User: The target is the protein-export chaperone SecB from Peptostreptococcus: MESNSILEFRDYKVKGVIFKINENYEGNSVDLDFRMRSRYRFLNDNMNEFLTELNVEIFSNAEEKNYPFTMNLVVEGFFKVNSNNENIINDMVTKNSISILFPYVRSLVSTYTSNSNVNTLILPPINVLKLVEEN

The starting nanobody is: QVQLVESGGGLVQPRGSLRLSCAASGFTSSIKLMSWYRQAPGKEREMVSTIFIKSGSTNYSDSVKGRFTISRDNAKNTVYLHMNSLKPEDTAVYYCNAIGVDPYPWGQGTQVTVSS

Modelled complex:
Amino acid sequence: MESNSILEFRDYKVKGVIFKINENYEGNSVDLDFRMRSRYRFLNDNMNEFLTELNVEIFSNAEEKNYPFTMNLVVEGFFKVNSNNENIINDMVTKNSISILFPYVRSLVSTYTSNSNVNTLILPPINVLKLVEEN
Amino acid sequence: QVQLVESGGGLVQPRGSLRLSCAASGFTSSIKLMSWYRQAPGKEREMVSTIFIKSGSTNYSDSVKGRFTISRDNAKNTVYLHMNSLKPEDTAVYYCNAIGVDPYPWGQGTQVTVSS
Repeated sequence: MESNSILEFRDYKVKGVIFKINENYEGNSVDLDFRMRSRYRFLNDNMNEFLTELNVEIFSNAEEKNYPFTMNLVVEGFFKVNSNNENIINDMVTKNSISILFPYVRSLVSTYTSNSNVNTLILPPINVLKLVEEN
Repeated sequence: QVQLVESGGGLVQPRGSLRLSCAASGFTSSIKLMSWYRQAPGKEREMVSTIFIKSGSTNYSDSVKGRFTISRDNAKNTVYLHMNSLKPEDTAVYYCNAIGVDPYPWGQGTQVTVSS
């Protein structure tokens, strides 16, 4: 299966990063609190170019919940699909683009945490982290 | 502003039928495809069915093929999910999604419960 061979990852950008240490954190281990939401949009009518945006929230409300930090980041990838098959296009948009972008999310999280006087956080694989969206 | 509103969920007996509706509003001319997803407790949200607005092409997950049908009413900017031969495994919150030039937020979903 070579589904990724028909999907070009053209560029990405970090649209925003918020990182805030919880100065009042009382240093026991915590379970990862991670939420990610995706949004997609086509850039043209023939659906061959699109944007995937990932909005990631880690340890939201750290002061209230006694997490070591709060982080929010938004990354956006620019993709081109080399197929006219609508089902392939939908799979590239809703599945493959996320798989391609997630390593960049992982890299950003590890970079910010490693440089920020907290224990470095390396996110596990996306299939372990996929949480059920409640709303 | 663009939004999606799901309706039509409820409690139904096994082998029963139900029709879900998803109404799109706002600037709807940019929508290229609409999909139904579902999410059972403790599971990932999964695709159920997709319809492409211009071509009318449809796609279904293997778990619902032959039992569910997606259709649309372009005059009302509404898609439907006709669910037949319902099973307890179909119990979930069902969400509508749209992808187009403008992004659509997920709606609140509609609960479908198939009694065991």

Advisor: All structures and binding outcomes here are a model's predictions, not measurements.

User: Numbering sequentially along each chain, the first trial is Phe52Ser in the binder's CDR2, where the ring rests against target Glu86. What happens?

Advisor: It ranks far worse than the starting design, our baseline, and no reliable complex emerges. Serine probably cannot cover the target helix as the ring does.

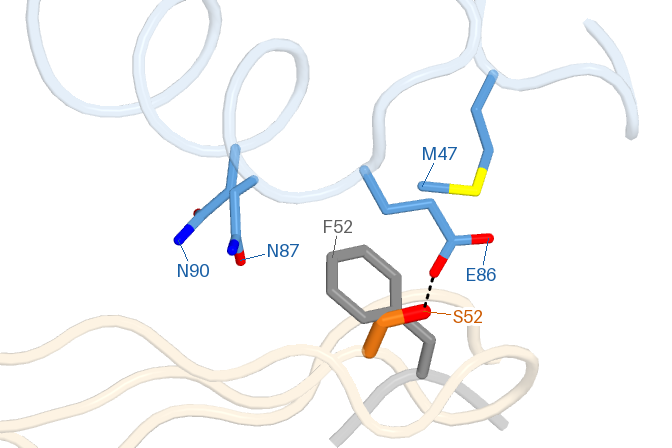
Phe52Ser, with the old side chain gray, the new one orange, and target Met47, Glu86, Asn87 and Asn90 blue. Here and below, any dashes link polar atoms that lie close in one sampled model; the text follows the consensus of the predictions, so the two can differ.

User: What about Phe52Lys + Asn59His + Val101Tyr? Besides that ring, it replaces CDR2's Asn59, against target Asn87, and CDR3's Val101, which grazes target Arg41 and Phe42.

Advisor: Predicted affinity decreases sharply, and the binder's placement is uncertain. Losing the ring may be enough, but the changes cannot be separated.

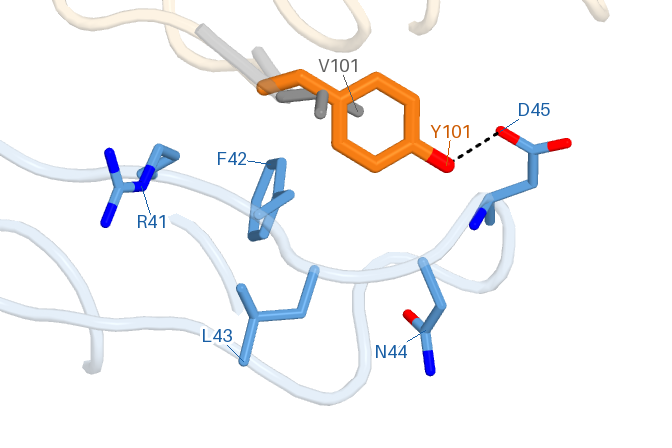
Val101Tyr with target Arg41, Phe42 and Asn44.

User: CDR3's Gly100 makes a backbone-to-backbone hydrogen bond with target Phe42. How does Gly100Leu fare?

Advisor: It ranks worse, with no dependable binding mode. A side chain may hinder the loop's close approach to the target strand.

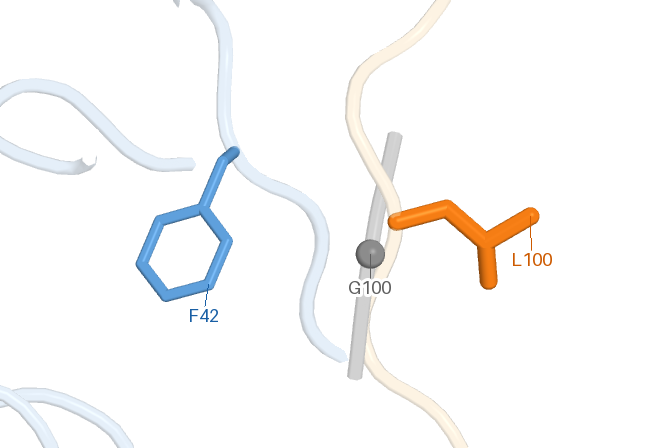
Gly100Leu with target Phe42.

User: And Lys32Leu in CDR1? The lysine lies against target Phe42 and Met47 and forms a salt bridge with Asp45.

Advisor: This is predicted to destabilize the complex greatly, leaving its geometry unresolved. Leucine is hydrophobic and cannot pair with aspartate, so the charge probably matters.

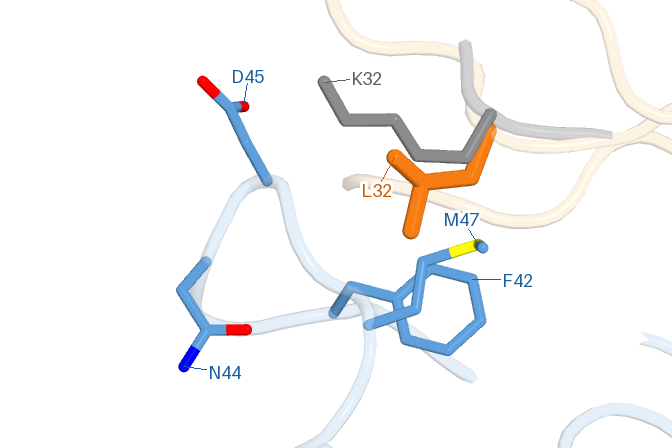
Lys32Leu with target Phe42, Asp45 and Met47.

User: Next is Leu33Arg + Ser57Arg. CDR1's Leu33 touches target Phe42, and CDR2's Ser57 hydrogen-bonds to target Glu86.

Advisor: The pair comes out far behind in the prediction, without a convincing fit. Arginine might seem to suit a nearby glutamate, but either site may be too tight for it.

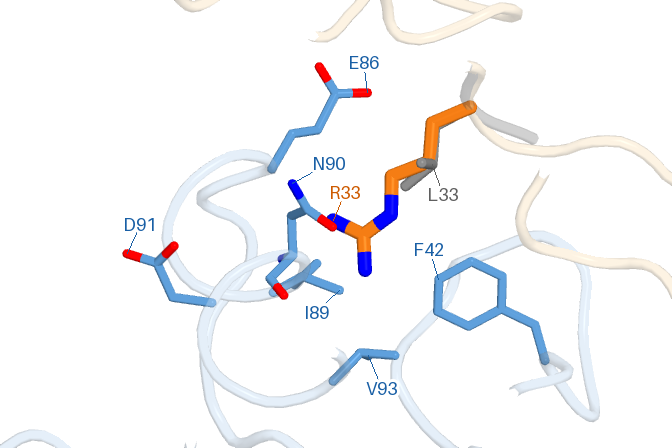
Leu33Arg with target Phe42, Glu86 and Asn90.

User: What of Phe52Lys + Val101Asp + Pro103Glu? Binder Phe52 meets target Glu86, while in CDR3, Val101 brushes target Arg41 and Phe42, and Pro103 lies against target Arg39 and Arg41.

Advisor: It ranks far worse and cannot be placed reliably. The charges look complementary, but perhaps they cannot replace the lost packing.

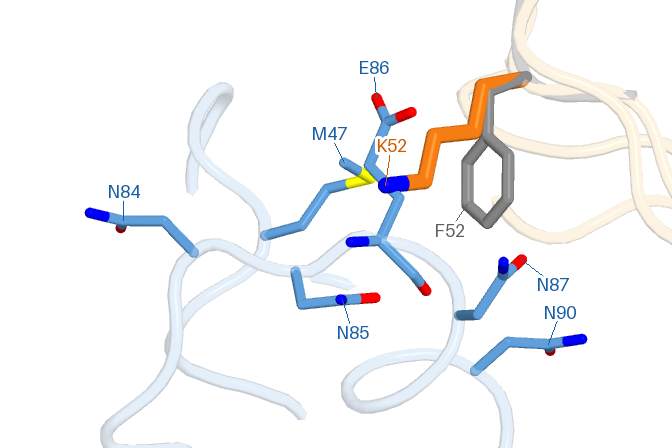
Phe52Lys with target Glu86, Asn87 and Asn90.

User: How about Leu33Ile + Ser57Asn, again at the positions touching target Phe42 and Glu86?

Advisor: Predicted affinity increases greatly, and this becomes the baseline. Ile33 touches target Asn90 as well as Phe42, and Asn57 keeps the hydrogen bond to Glu86. Elsewhere, binder Phe52 gains contact with target Asn87, and framework Trp106 hydrogen-bonds to target Ser38. Similar chemistry in new shapes may seat the binder better, though neither change can be credited alone.

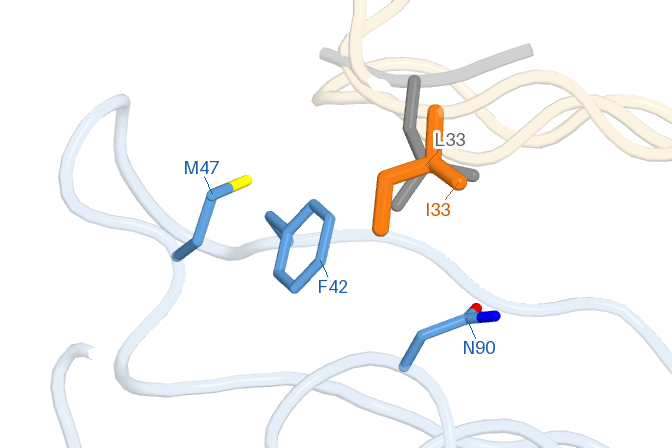
Leu33Ile with target Phe42, Met47 and Asn90.

User: What does Phe52Thr + Gly100Phe do? The binder's ring now covers target Glu86, Asn87 and Asn90, and its glycine still bonds to the backbone of target Phe42.

Advisor: It falls far behind the baseline in the prediction, with no trustworthy arrangement. As earlier trials suggest, removing the ring and crowding the glycine site could each hurt.

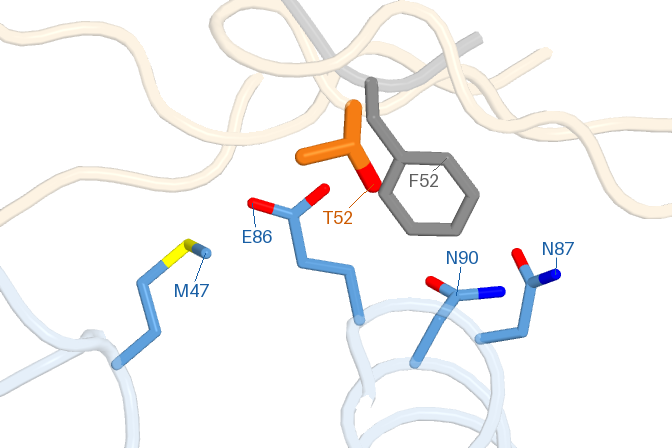
Phe52Thr with target Glu86, Asn87 and Asn90.

User: And Asn57Pro, replacing a hydrogen-bond partner of target Glu86?

Advisor: A large destabilization of the complex is predicted, and the contacts become uncertain. Proline cannot donate a hydrogen bond and may also distort CDR2.

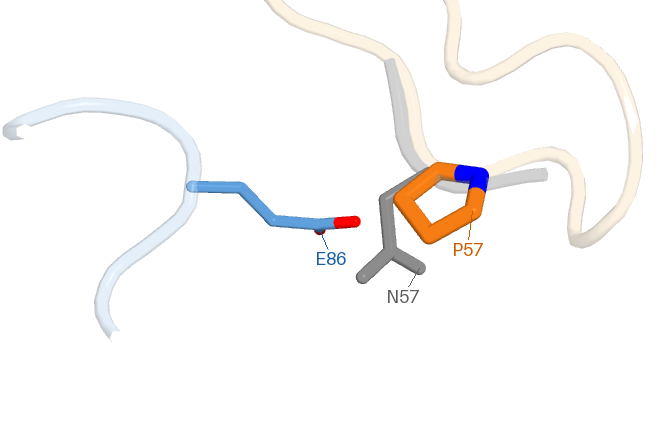
Asn57Pro with target Glu86.

User: Consider Phe52His + Ser55His + Pro105Asp. Binder Phe52 rests on target Glu86, Asn87 and Asn90, CDR2's Ser55 hydrogen-bonds to that Glu86, and CDR3's Pro105 skims target Arg39.

Advisor: Predicted affinity decreases steeply, and no clear docking emerges. Histidine may be too polar at 52 or too bulky at 55, but the trial isolates neither.

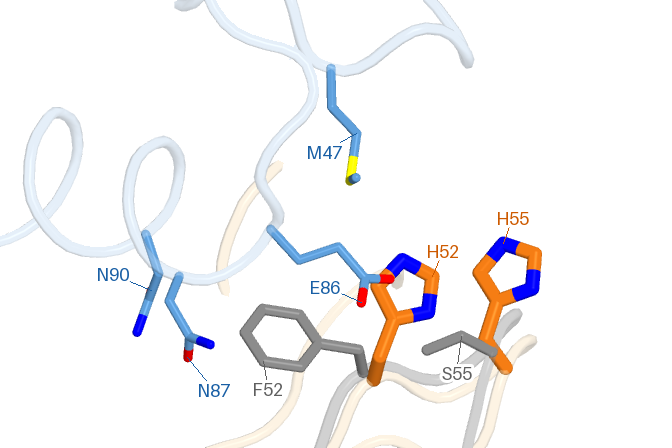
Phe52His + Ser55His with target Glu86, Asn87 and Asn90.

User: What about Ile99Tyr + Gly100Glu? CDR3's Ile99 nestles against target Tyr40, Phe42 and Val93, beside the glycine's backbone bond to Phe42.

Advisor: It ranks far worse, with the binder's position in doubt. Tyrosine may overfill this hydrophobic patch, and glutamate may disturb the backbone pairing.

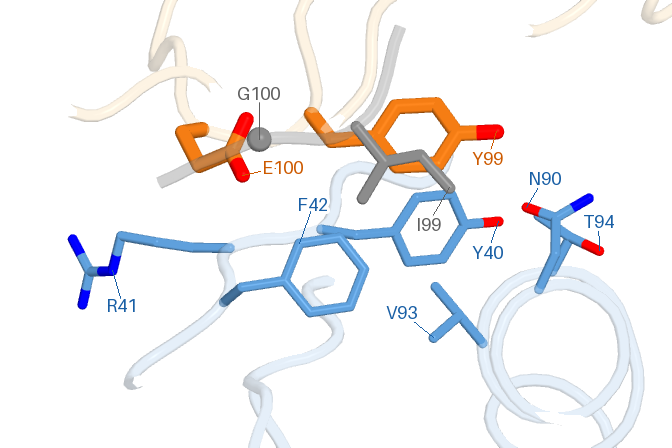
Ile99Tyr + Gly100Glu with target Tyr40, Phe42 and Val93.

User: Binder Asn59 now hydrogen-bonds to target Asn87. How does Asn59Tyr do?

Advisor: It comes out behind in the prediction. Tyrosine still touches Asn87 but loses the hydrogen bond, suggesting that a compact polar partner suits this spot better.

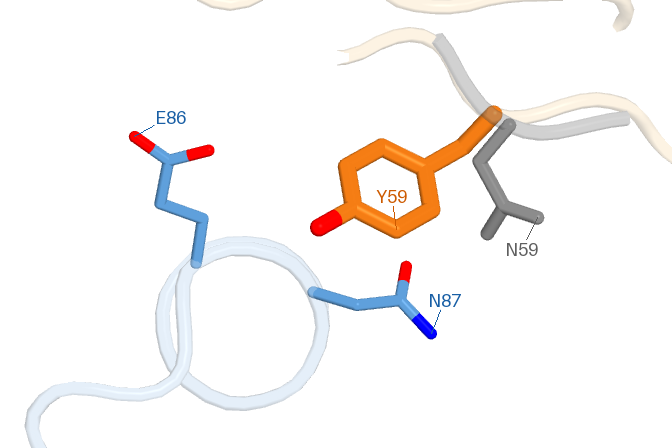
Asn59Tyr with target Glu86 and Asn87.

User: And Thr58Ala, at a CDR2 position with no consistent target contact?

Advisor: It ranks far worse and yields no reliable complex. The contacts do not explain this; threonine may support the binder's local fold.

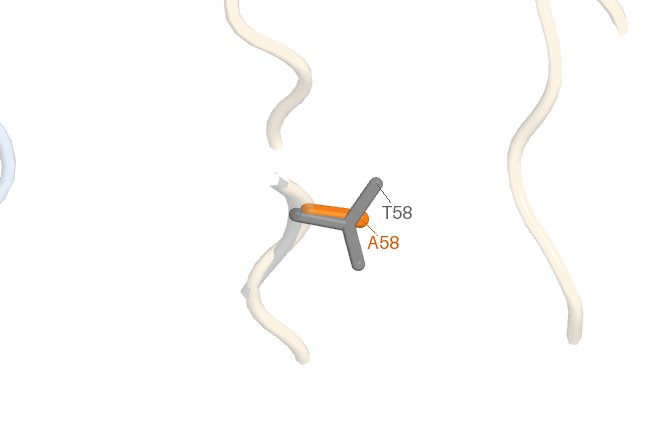
Thr58Ala, with no target residue close enough to draw.

User: Next is Ile33Ala + Pro103Val. The isoleucine touches target Phe42 and Asn90, and the proline touches target Arg41.

Advisor: Together they are predicted to destabilize the complex severely, leaving no settled orientation. Alanine may open a gap, while valine may alter CDR3's shape.

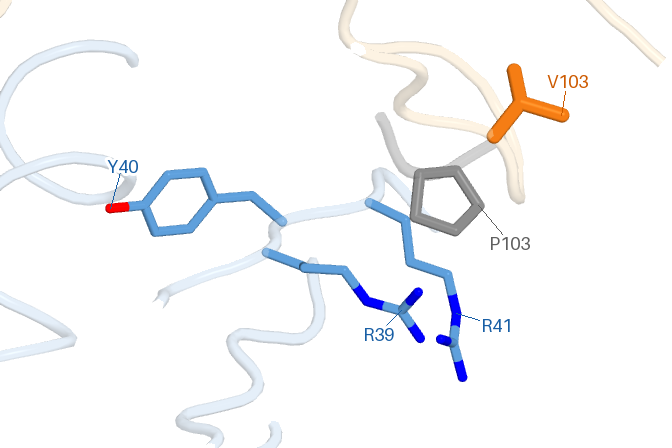
Pro103Val with target Arg39, Tyr40 and Arg41.

User: What about Pro103Tyr alone, at that same contact with target Arg41?

Advisor: It ranks better and becomes the baseline. Tyr103 lies against target Arg39, Tyr40, Arg41 and Glu53 and hydrogen-bonds to Glu76. Binder Val101 gains a backbone hydrogen bond to target Arg41, while binder Trp106 loses its bond to Ser38. A broad ring with a polar tip probably suits this charged sheet surface.

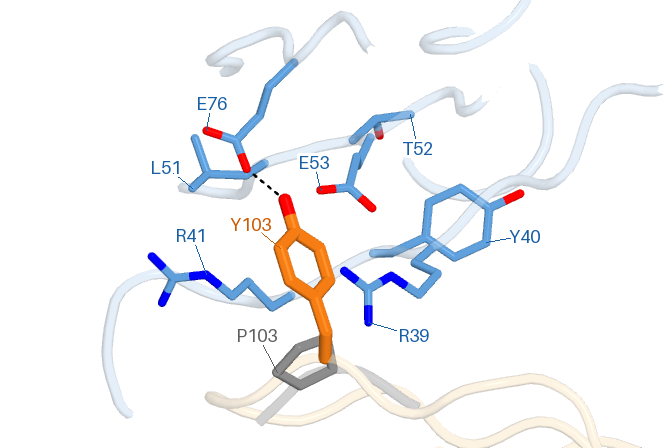
Pro103Tyr with target Arg39, Arg41, Glu53 and Glu76.

User: How does Asn97Leu + Asp102Gly + Pro105Asp fare in CDR3? Asn97 has no consistent target contact, Asp102 grazes target Tyr40 and Arg41, and Pro105 skims target Arg39.

Advisor: Predicted affinity increases, so all three join the baseline. Leu97 meets target Tyr40, Gly102 lightly touches target Tyr40, Arg41 and Phe42, and Asp105 forms a salt bridge with target Arg39. Binder Val101 loses its backbone bond to Arg41. Added hydrophobic contact and charge pairing may outweigh that loss, though each change's share is unknown.

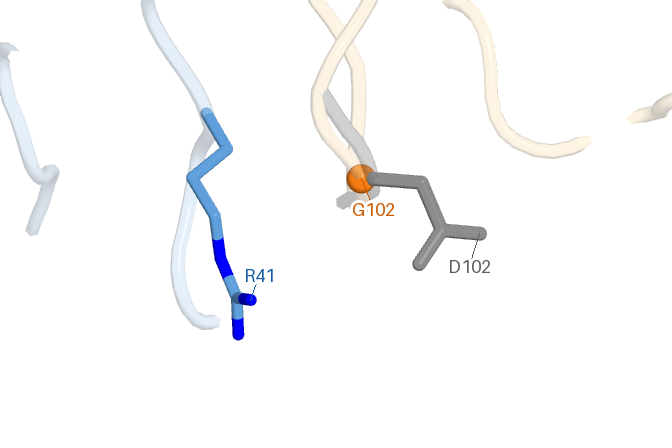
Asp102Gly with target Arg41.

User: Which design is best overall?

Advisor: The one carrying Leu33Ile + Ser57Asn + Asn97Leu + Asp102Gly + Pro103Tyr + Pro105Asp. It ranks far better than the start and has a confidently predicted interface: QVQLVESGGGLVQPRGSLRLSCAASGFTSSIKIMSWYRQAPGKEREMVSTIFIKSGNTNYSDSVKGRFTISRDNAKNTVYLHMNSLKPEDTAVYYCLAIGVGYYDWGQGTQVTVSS

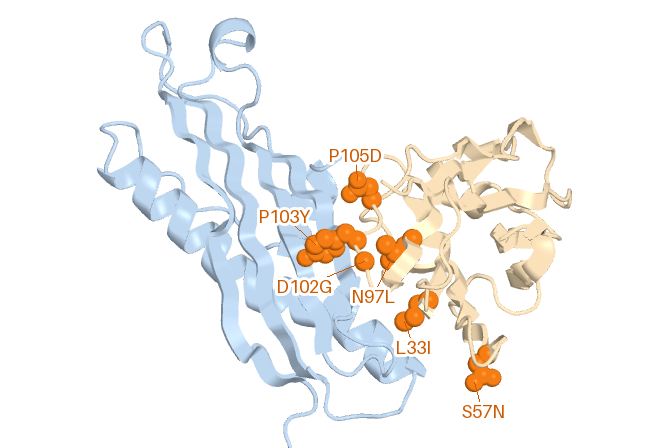
The final complex, with the target pale blue, the binder pale orange and the changed side chains as orange spheres.

User: What does this target want from a binder?

Advisor: Along the target strand from Arg39 to Phe42, the predictions favor aliphatic side chains at binder positions 33 and 99, glycine at 100 for backbone pairing, and tyrosine at 103 reaching target Glu76. Binder Leu97, Gly102 and Asp105 are favored as a group. Position 32 prefers a positive lysine facing target Asp45.

At the target helix bearing Glu86, Asn87 and Asn90, they favor phenylalanine at binder position 52 and small hydrogen-bonding side chains at 55, 57 and 59.

They argue against replacing binder Phe52 with small or polar residues, adding bulk at 59 or 100, removing the charge at 32, putting proline at 57 or trimming Thr58. Trading existing packing for seemingly complementary charges also fares poorly, though that evidence comes only from combined changes.